User: A phenylalanine sits on a helix of my target, a RelE/ParE family toxin of a type II toxin-antitoxin system from Sphingobacteriaceae. How does this nanobody meet it?

Target: MAQRLIISSAAFDDFDRIIAFNNNRNHSEIYSKKIIKGLFDRFKKLAQNPRLGLRTSQANIYLLIWTDFYIYYKYTDQHSDIIIINVFHQKENI

Starting nanobody: DVQLQESGGGLVQAGGSLRLSCAASGSINDLNRWGWWRQAPGKEREFVARIDSDGSTKLADSVKGRFTISIDSAENTLALQMNRLKPEDTAVYYCFAIEEGVYWGQGTQVTVSS

Backbone model:
């Protein structure tokens, strides 16, 4: 179980982009609210089970796939914080 | 859920100042990001300013040096001090917050006449 869930500034910038894109495209806040709430629900799952994601080639960096979104996060056993690094839509995935 | 209510909008001459306020329900310590976006008629909503839970702030380039963002913890409010207003600052200003979701106020109109 993680000690803290930390959302990086870069991840919040990703949220802003996702919110703005969907609000402008749909002329409505409904879908972006659903997406952001869903992402936070997944972050809570990660706090309960930090190794839920797939290991990446970079040490201590994991990938959780949820719907069309790729969630990159950092976790170490030593400090047990979950750090959300970035969130990308599947079509934007690196 | 967080409820947000803006106030302080109005009509002002170019070069003037306005102070917007946003009252939040519940504890502001739970907010991860709190800030302002604006939307002019026929344009997309654009970022204005934010303050994050670590106290860091960011302002859009178009308002740097003219706008200041701050939190009044005693009143549980977010403020946007807008100085040296220009006609291009005319827009509906929306308070927004991120907690365990995204929340918006209903908006307050700011009109800057020349």
């Amino acid at each position: 179980m993680a000690q803290r869930l930390i959302i990086s500034s870069a991840a919040f910038d990703d949220f802003d982009r996702i919110i703005a894109f969907n609000n402008n495209r749909n002329h409505s806040e409904i879908y972006s609210k659903k997406i952001i709430k869903g992402l936070f629900d997944r972050f809570k799952k990660l706090a309960q089970n930090p190794r839920l994601g797939l290991r990446t080639s970079q040490a201590n960096i994991y990938l959780l796939i949820w719907t069309d979104f790729y969630i990159y996060y950092k976790y170490t056993d030593q400090h047990s914080d979950i750090i959300i690094i970035n969130v990308f839509h599947q079509k934007e995935n690196i | 859920d967080v409820q947000l209510q803006e106030s302080g909008g109005g009509l002002v001459q170019a070069g003037g100042s306005l102070r917007l306020s946003c009252a939040a329900s519940g504890s502001i310590n739970d907010l991860n990001r709190w800030g302002w976006w604006r939307q002019a008629p026929g344009k997309e909503r654009e970022f204005v300013a934010r303050i994050d839970s670590d106290g860091s702030t960011k302002l859009a380039d178009s308002v740097k040096g003219r706008f200041t963002i701050s939190i009044d913890s005693a009143e549980n409010t977010l403020a946007l001090q807008m100085n040296r207003l220009k006609p291009e600052d005319t827009a509906v200003y929306y308070c927004f917050a991120i907690e365990e979701g995204v929340y918006w106020g209903q908006g307050t109109q700011v009109t800057v006449s020349s």

Expert: That is the target's F12, touched by the binder's N32 and R33 in CDR1 and I98 in CDR3. Beside it, the target offers hydrophobic F15, I19, I36 and F40, and acidic D13 and D16. Numbering is sequential along each chain and follows no antibody scheme. Every structure and binding outcome here is computed, and nothing is measured.

User: Assume V102L is introduced into the binder. Is binding predicted to drop?

Expert: Yes, it is predicted to drop. V102 in CDR3 rests against the target's I19, K33 and I36. With leucine, the complex has no reliable pose, so contacts cannot explain the loss. The starting design stays.

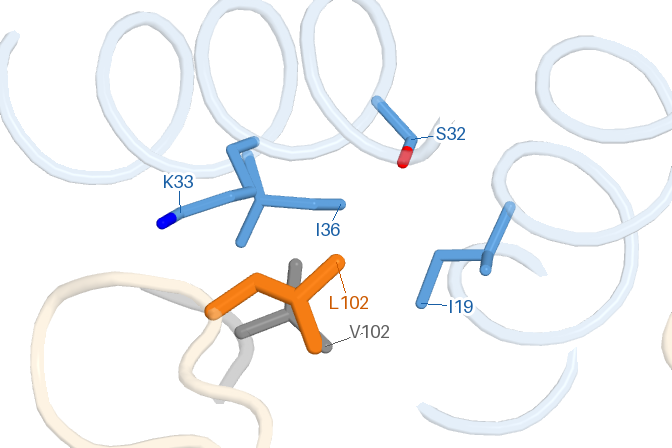
V102L near the target's I19, S32, K33 and I36, with the old side chain gray, the new one orange and target residues blue. In every panel, a dashed line is a polar contact in that particular model; the discussion ignores those that don't recur across predictions.

User: How would binding shift if the binder took on G101A?

Expert: It would likely weaken sharply. G101 in CDR3 only grazes the target's I36, K37 and F40, and the alanine variant has no dependable placement. The loop may need glycine's flexibility or lack room for a methyl group.

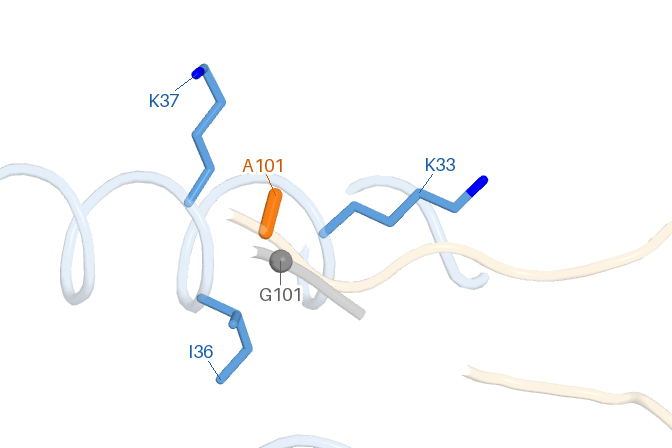
G101A beside the target's K33, I36 and K37.

User: Is complex formation favoured or disfavoured by I98Y/E99Y?

Expert: Strongly favoured, in the prediction. In CDR3, I98 touches the target's F12, F15 and F40. Y98 lies against F12, F15, I19 and I36, and hydrogen-bonds to both the side chain and backbone of D16. A ring tipped with a hydroxyl suits a hydrophobic patch with an acidic edge. E99 only brushes the target's F40, and Y99 makes no lasting contact.

Elsewhere, the binder's E44 moves its hydrogen bond from the target's N24 to H27, and the binder's D52 gains one to S9. This step alone cannot divide the credit between the substitutions. Both carry forward in the best design so far.

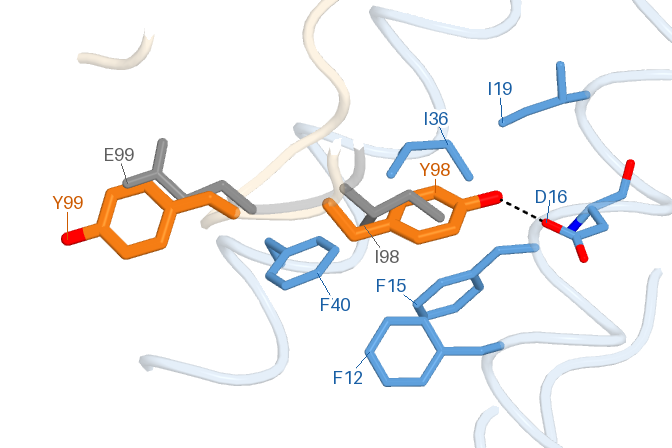
I98Y/E99Y with the target's F12, F15, D16, I19, I36 and F40.

User: On that background, should V102L be considered a gain-of-binding variant?

Expert: Yes, it is predicted to gain binding. Valine here touches the target's K33 and I36, while the longer leucine also reaches I19 and S32. The same substitution hurts the starting design, so its value seems to depend on the neighbouring tyrosines. L102 is kept.

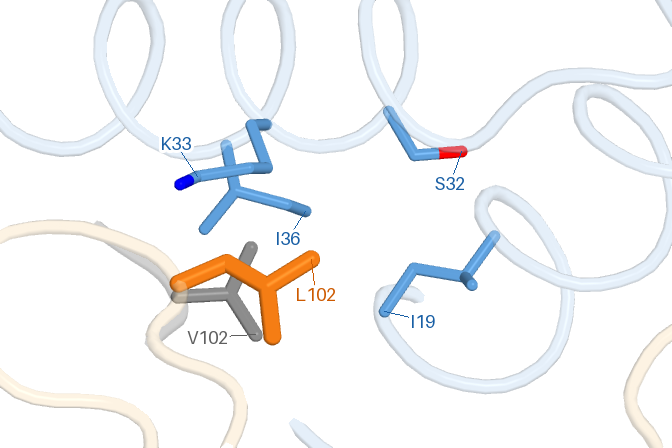
V102L among the target's I19, S32, K33 and I36.

User: In what direction, if any, would Y98I move binding?

Expert: Steeply downward, by prediction. Isoleucine cannot make tyrosine's hydrogen bonds to the target's D16, and no convincing pose emerges. The binder still has Y99, so this reversal shows that Y98 itself matters.

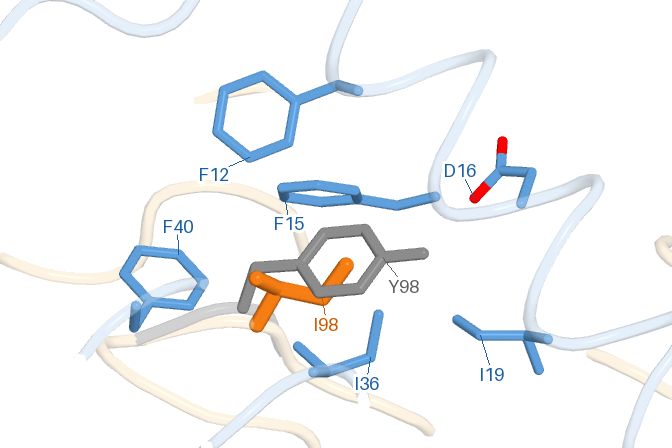
Y98I with the target's F12, F15, D16, I19, I36 and F40.

User: Does the D52I variant retain, exceed or fall short of the binding of the best design so far?

Expert: It is predicted to fall far short. D52 in CDR2 lightly touches the target's S9, whereas isoleucine just skims F12. The binder's R50 loses contact with F12, and Y98 loses its bond to the D16 backbone. A small polar residue here may help keep the surrounding interface aligned.

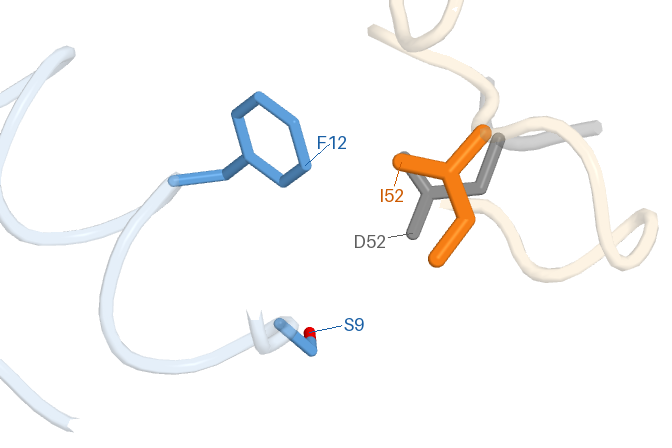
D52I near the target's S9 and F12.

User: Assume Y98T is introduced. Is binding predicted to drop?

Expert: Yes, and heavily. The modelled complex has no trustworthy pose. Threonine has a hydroxyl, but is probably too short to cover the target's hydrophobic patch and reach D16 as tyrosine does.

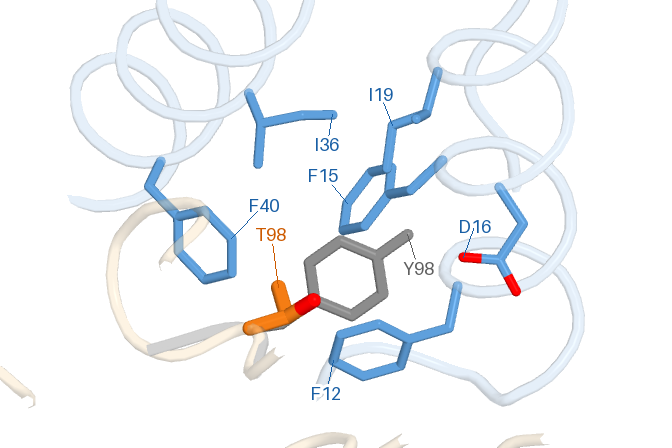
Y98T with the target's F12, F15, D16, I19, I36 and F40.

User: How would binding shift with R33K?

Expert: It would likely weaken. Both side chains touch the target's F12 from CDR1, and both are positive. The binder's R45 loses its packing against the target's E29, but the local contacts offer no clear explanation.

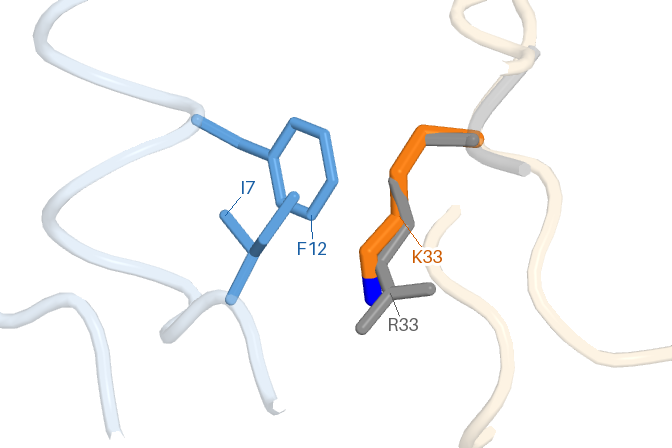
R33K near the target's I7 and F12.

User: Is complex formation favoured or disfavoured by R50F?

Expert: Strongly disfavoured, as modelled. R50 in CDR2 leans on the target's F12 and forms salt bridges with D13 and D16. Phenylalanine hardly meets those acids and cannot balance their charge, which plausibly explains the loss. The binder's K58 also loses its salt bridge to D13, and F47 its contact with D16.

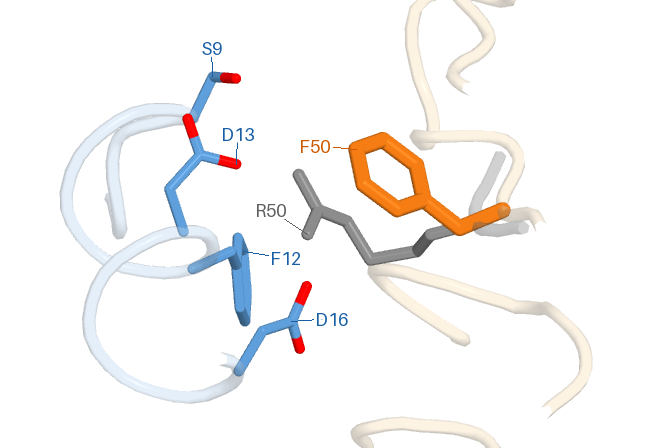
R50F with the target's S9, F12, D13 and D16.

User: Should L102W be considered a gain-of-binding variant?

Expert: No, it is predicted to lose binding. Tryptophan keeps leucine's contacts with the target's I19, S32, K33 and I36, and adds E29. CDR1 gains contacts too, but the binder's E44 parts from the target's H27, and F47 from D16. The bulky ring may shift the nanobody enough to cost more than it adds.

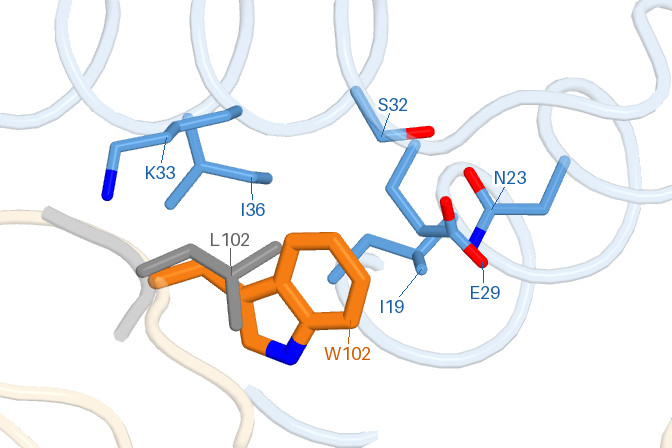
L102W among the target's I19, N23, E29, S32, K33 and I36.

User: In what direction would Y98N/E100D move binding?

Expert: Far downward, in the prediction, with no reliable pose. Asparagine lacks the ring that covers the target's hydrophobic patch. E100 in CDR3 forms a salt bridge with the target's K44, which the shorter aspartate may struggle to reach. Losing Y98 could account for everything, so the effect of E100D is unresolved.

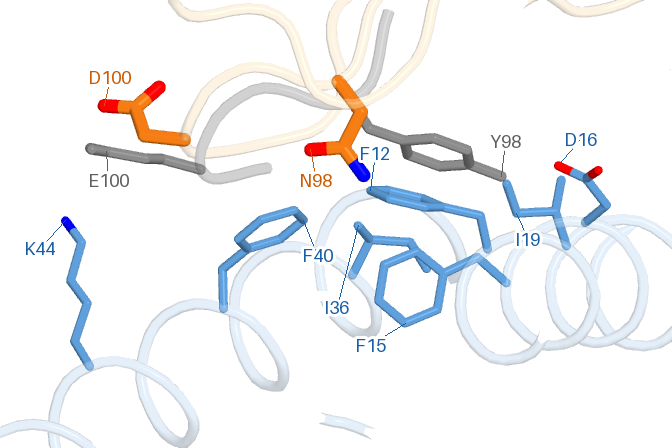
Y98N/E100D, laid onto the earlier design's pose, with the target's F12, F15, D16, I19, I36, F40 and K44.

User: Does R33A retain, exceed or fall short of the best design so far?

Expert: Its predicted binding exceeds it. Alanine still touches the target's F12, the binder's N32 now settles against F12 and F40, and the framework's W37 meets D16. Arginine has no salt bridge to give up in this background, and a small side chain may permit a closer fit than either arginine or lysine. A33 carries forward.

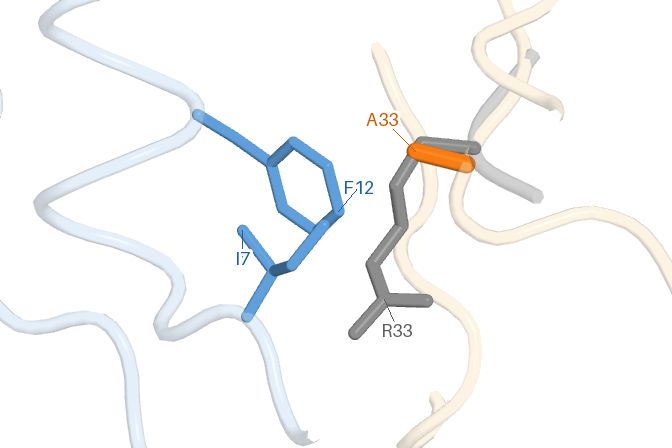
R33A near the target's I7 and F12.

User: Assume R50L is introduced. Is binding predicted to drop?

Expert: Yes, a large drop is predicted. R50 now hydrogen-bonds to the backbone of the target's S9, besides touching F12 and pairing with D13 and D16. Leucine can supply none of those polar interactions, and the variant finds no convincing placement.

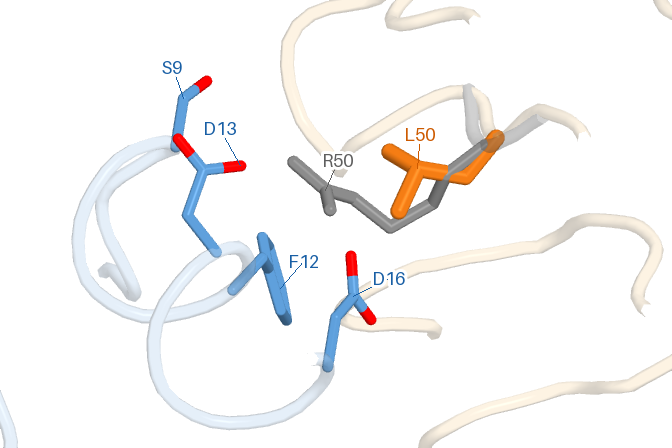
R50L, laid onto the earlier design's pose, with the target's S9, F12, D13 and D16.

User: How would binding shift with R50H?

Expert: It would likely weaken greatly, and the pose is again uncertain. Histidine is polar, but shorter than arginine and mostly uncharged at neutral pH. The target's D13 and D16 seem to need both reach and positive charge.

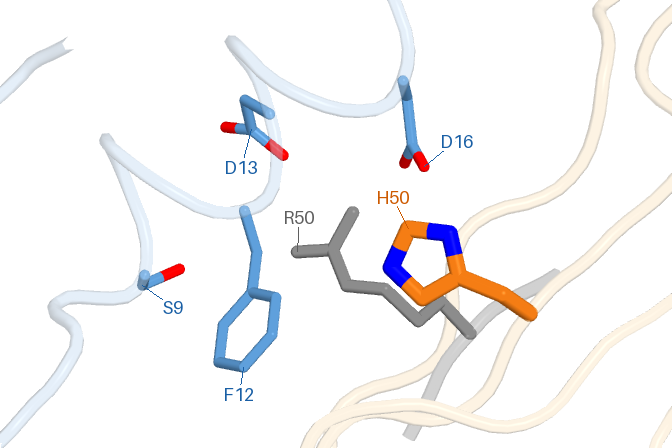
R50H with the target's S9, F12, D13 and D16.

User: Is complex formation favoured or disfavoured by D52Y/L102V?

Expert: The prediction strongly disfavours it. Tyrosine at 52 touches the target's S9 and F12 but lacks aspartate's hydrogen bond to S9. Valine at 102 meets the same I19, K33 and I36 as leucine. The binder also loses the E44 bond to H27, the F47 contact with D16 and the Y98 bond to the D16 backbone. That last loss echoes D52I, though either substitution could contribute here.

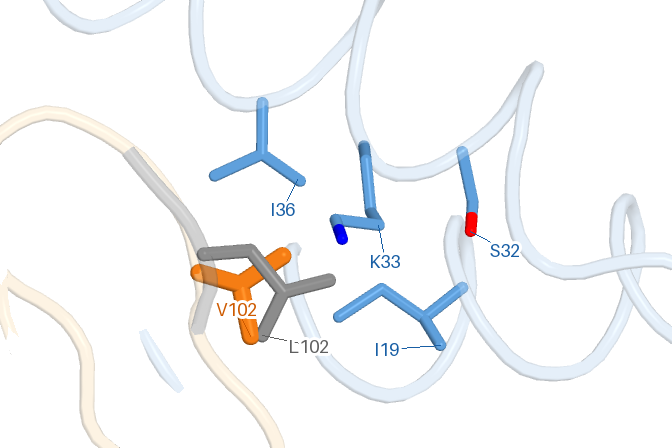
L102V among the target's I19, S32, K33 and I36.

User: Should N32F/Y98I be considered a gain-of-binding variant?

Expert: No, it is predicted to lose a great deal. F32 extends asparagine's contacts with the target's F12 and F40 to L5 and I7. But I98 keeps only F12 and F40, giving up F15, I19, I36 and the hydrogen bonds to D16. Y98I is damaging by itself, so N32F cannot be judged separately, except that it offers no rescue.

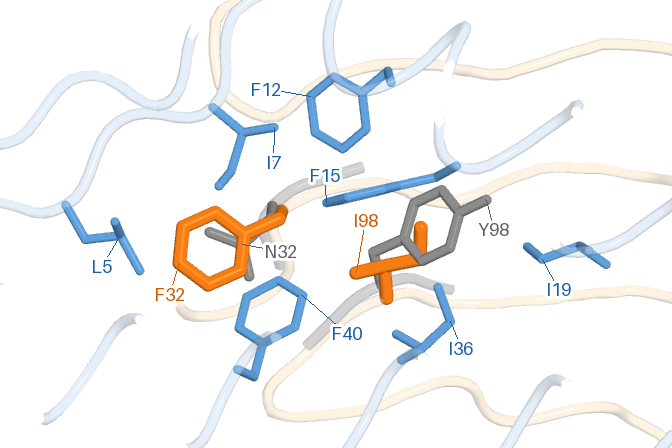
N32F/Y98I with the target's L5, I7, F12, F15, I19, I36 and F40.

User: In what direction, if any, would N29L move binding?

Expert: None to speak of; predicted binding stays about level. Neither residue at this CDR1 position holds a contact with the target. The binder's W104 picks up the target's E29 without evident benefit, and N29 stays.

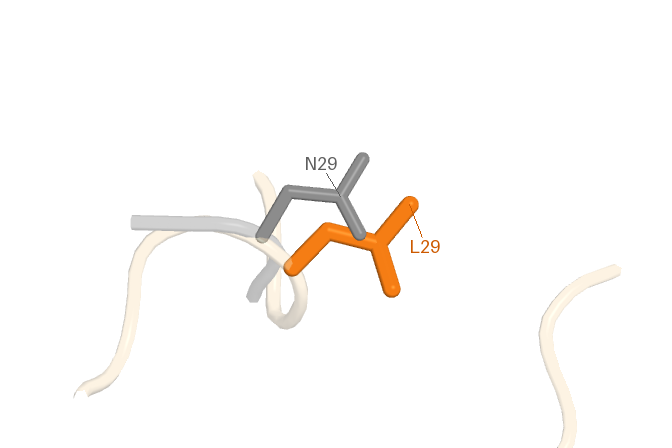
N29L, with no target residue close enough to be drawn.

User: Which design is best overall, and what does this target want?

Expert: The best carries R33A/I98Y/E99Y/V102L. It has a confidently modelled interface and is predicted to bind far better than the start.

Final nanobody: DVQLQESGGGLVQAGGSLRLSCAASGSINDLNAWGWWRQAPGKEREFVARIDSDGSTKLADSVKGRFTISIDSAENTLALQMNRLKPEDTAVYYCFAYYEGLYWGQGTQVTVSS

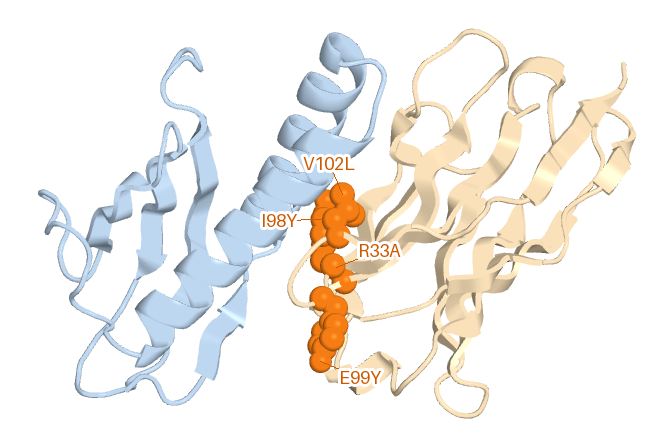
The whole final complex, with the target pale blue, the binder pale orange and side chains that differ from the start as orange spheres.

The predictions favour a binder anchored by tyrosine at 98, covering the target's F12, F15, I19, I36 and F40 while hydrogen-bonding to D16, and arginine at 50, pairing with D13 and D16. Around these, they favour aspartate at 52 by the target's S9, a small alanine at 33 against F12, glycine at 101 and, once the CDR3 tyrosines are present, leucine at 102 against I19, K33 and I36.

The binder's E100, K58 and R45 add salt bridges to the target's K44, D13 and E29, and its framework W37, E44 and F47 extend the interface, though none is tested alone. Positions 29 and 99 make no steady contact.

The predictions disfavour smaller residues at 98, uncharged ones at 50, bulky hydrophobic ones at 52, lysine at 33, alanine at 101 and tryptophan at 102. Added bulk appears useful only when it leaves the surrounding hydrogen bonds and salt bridges in place.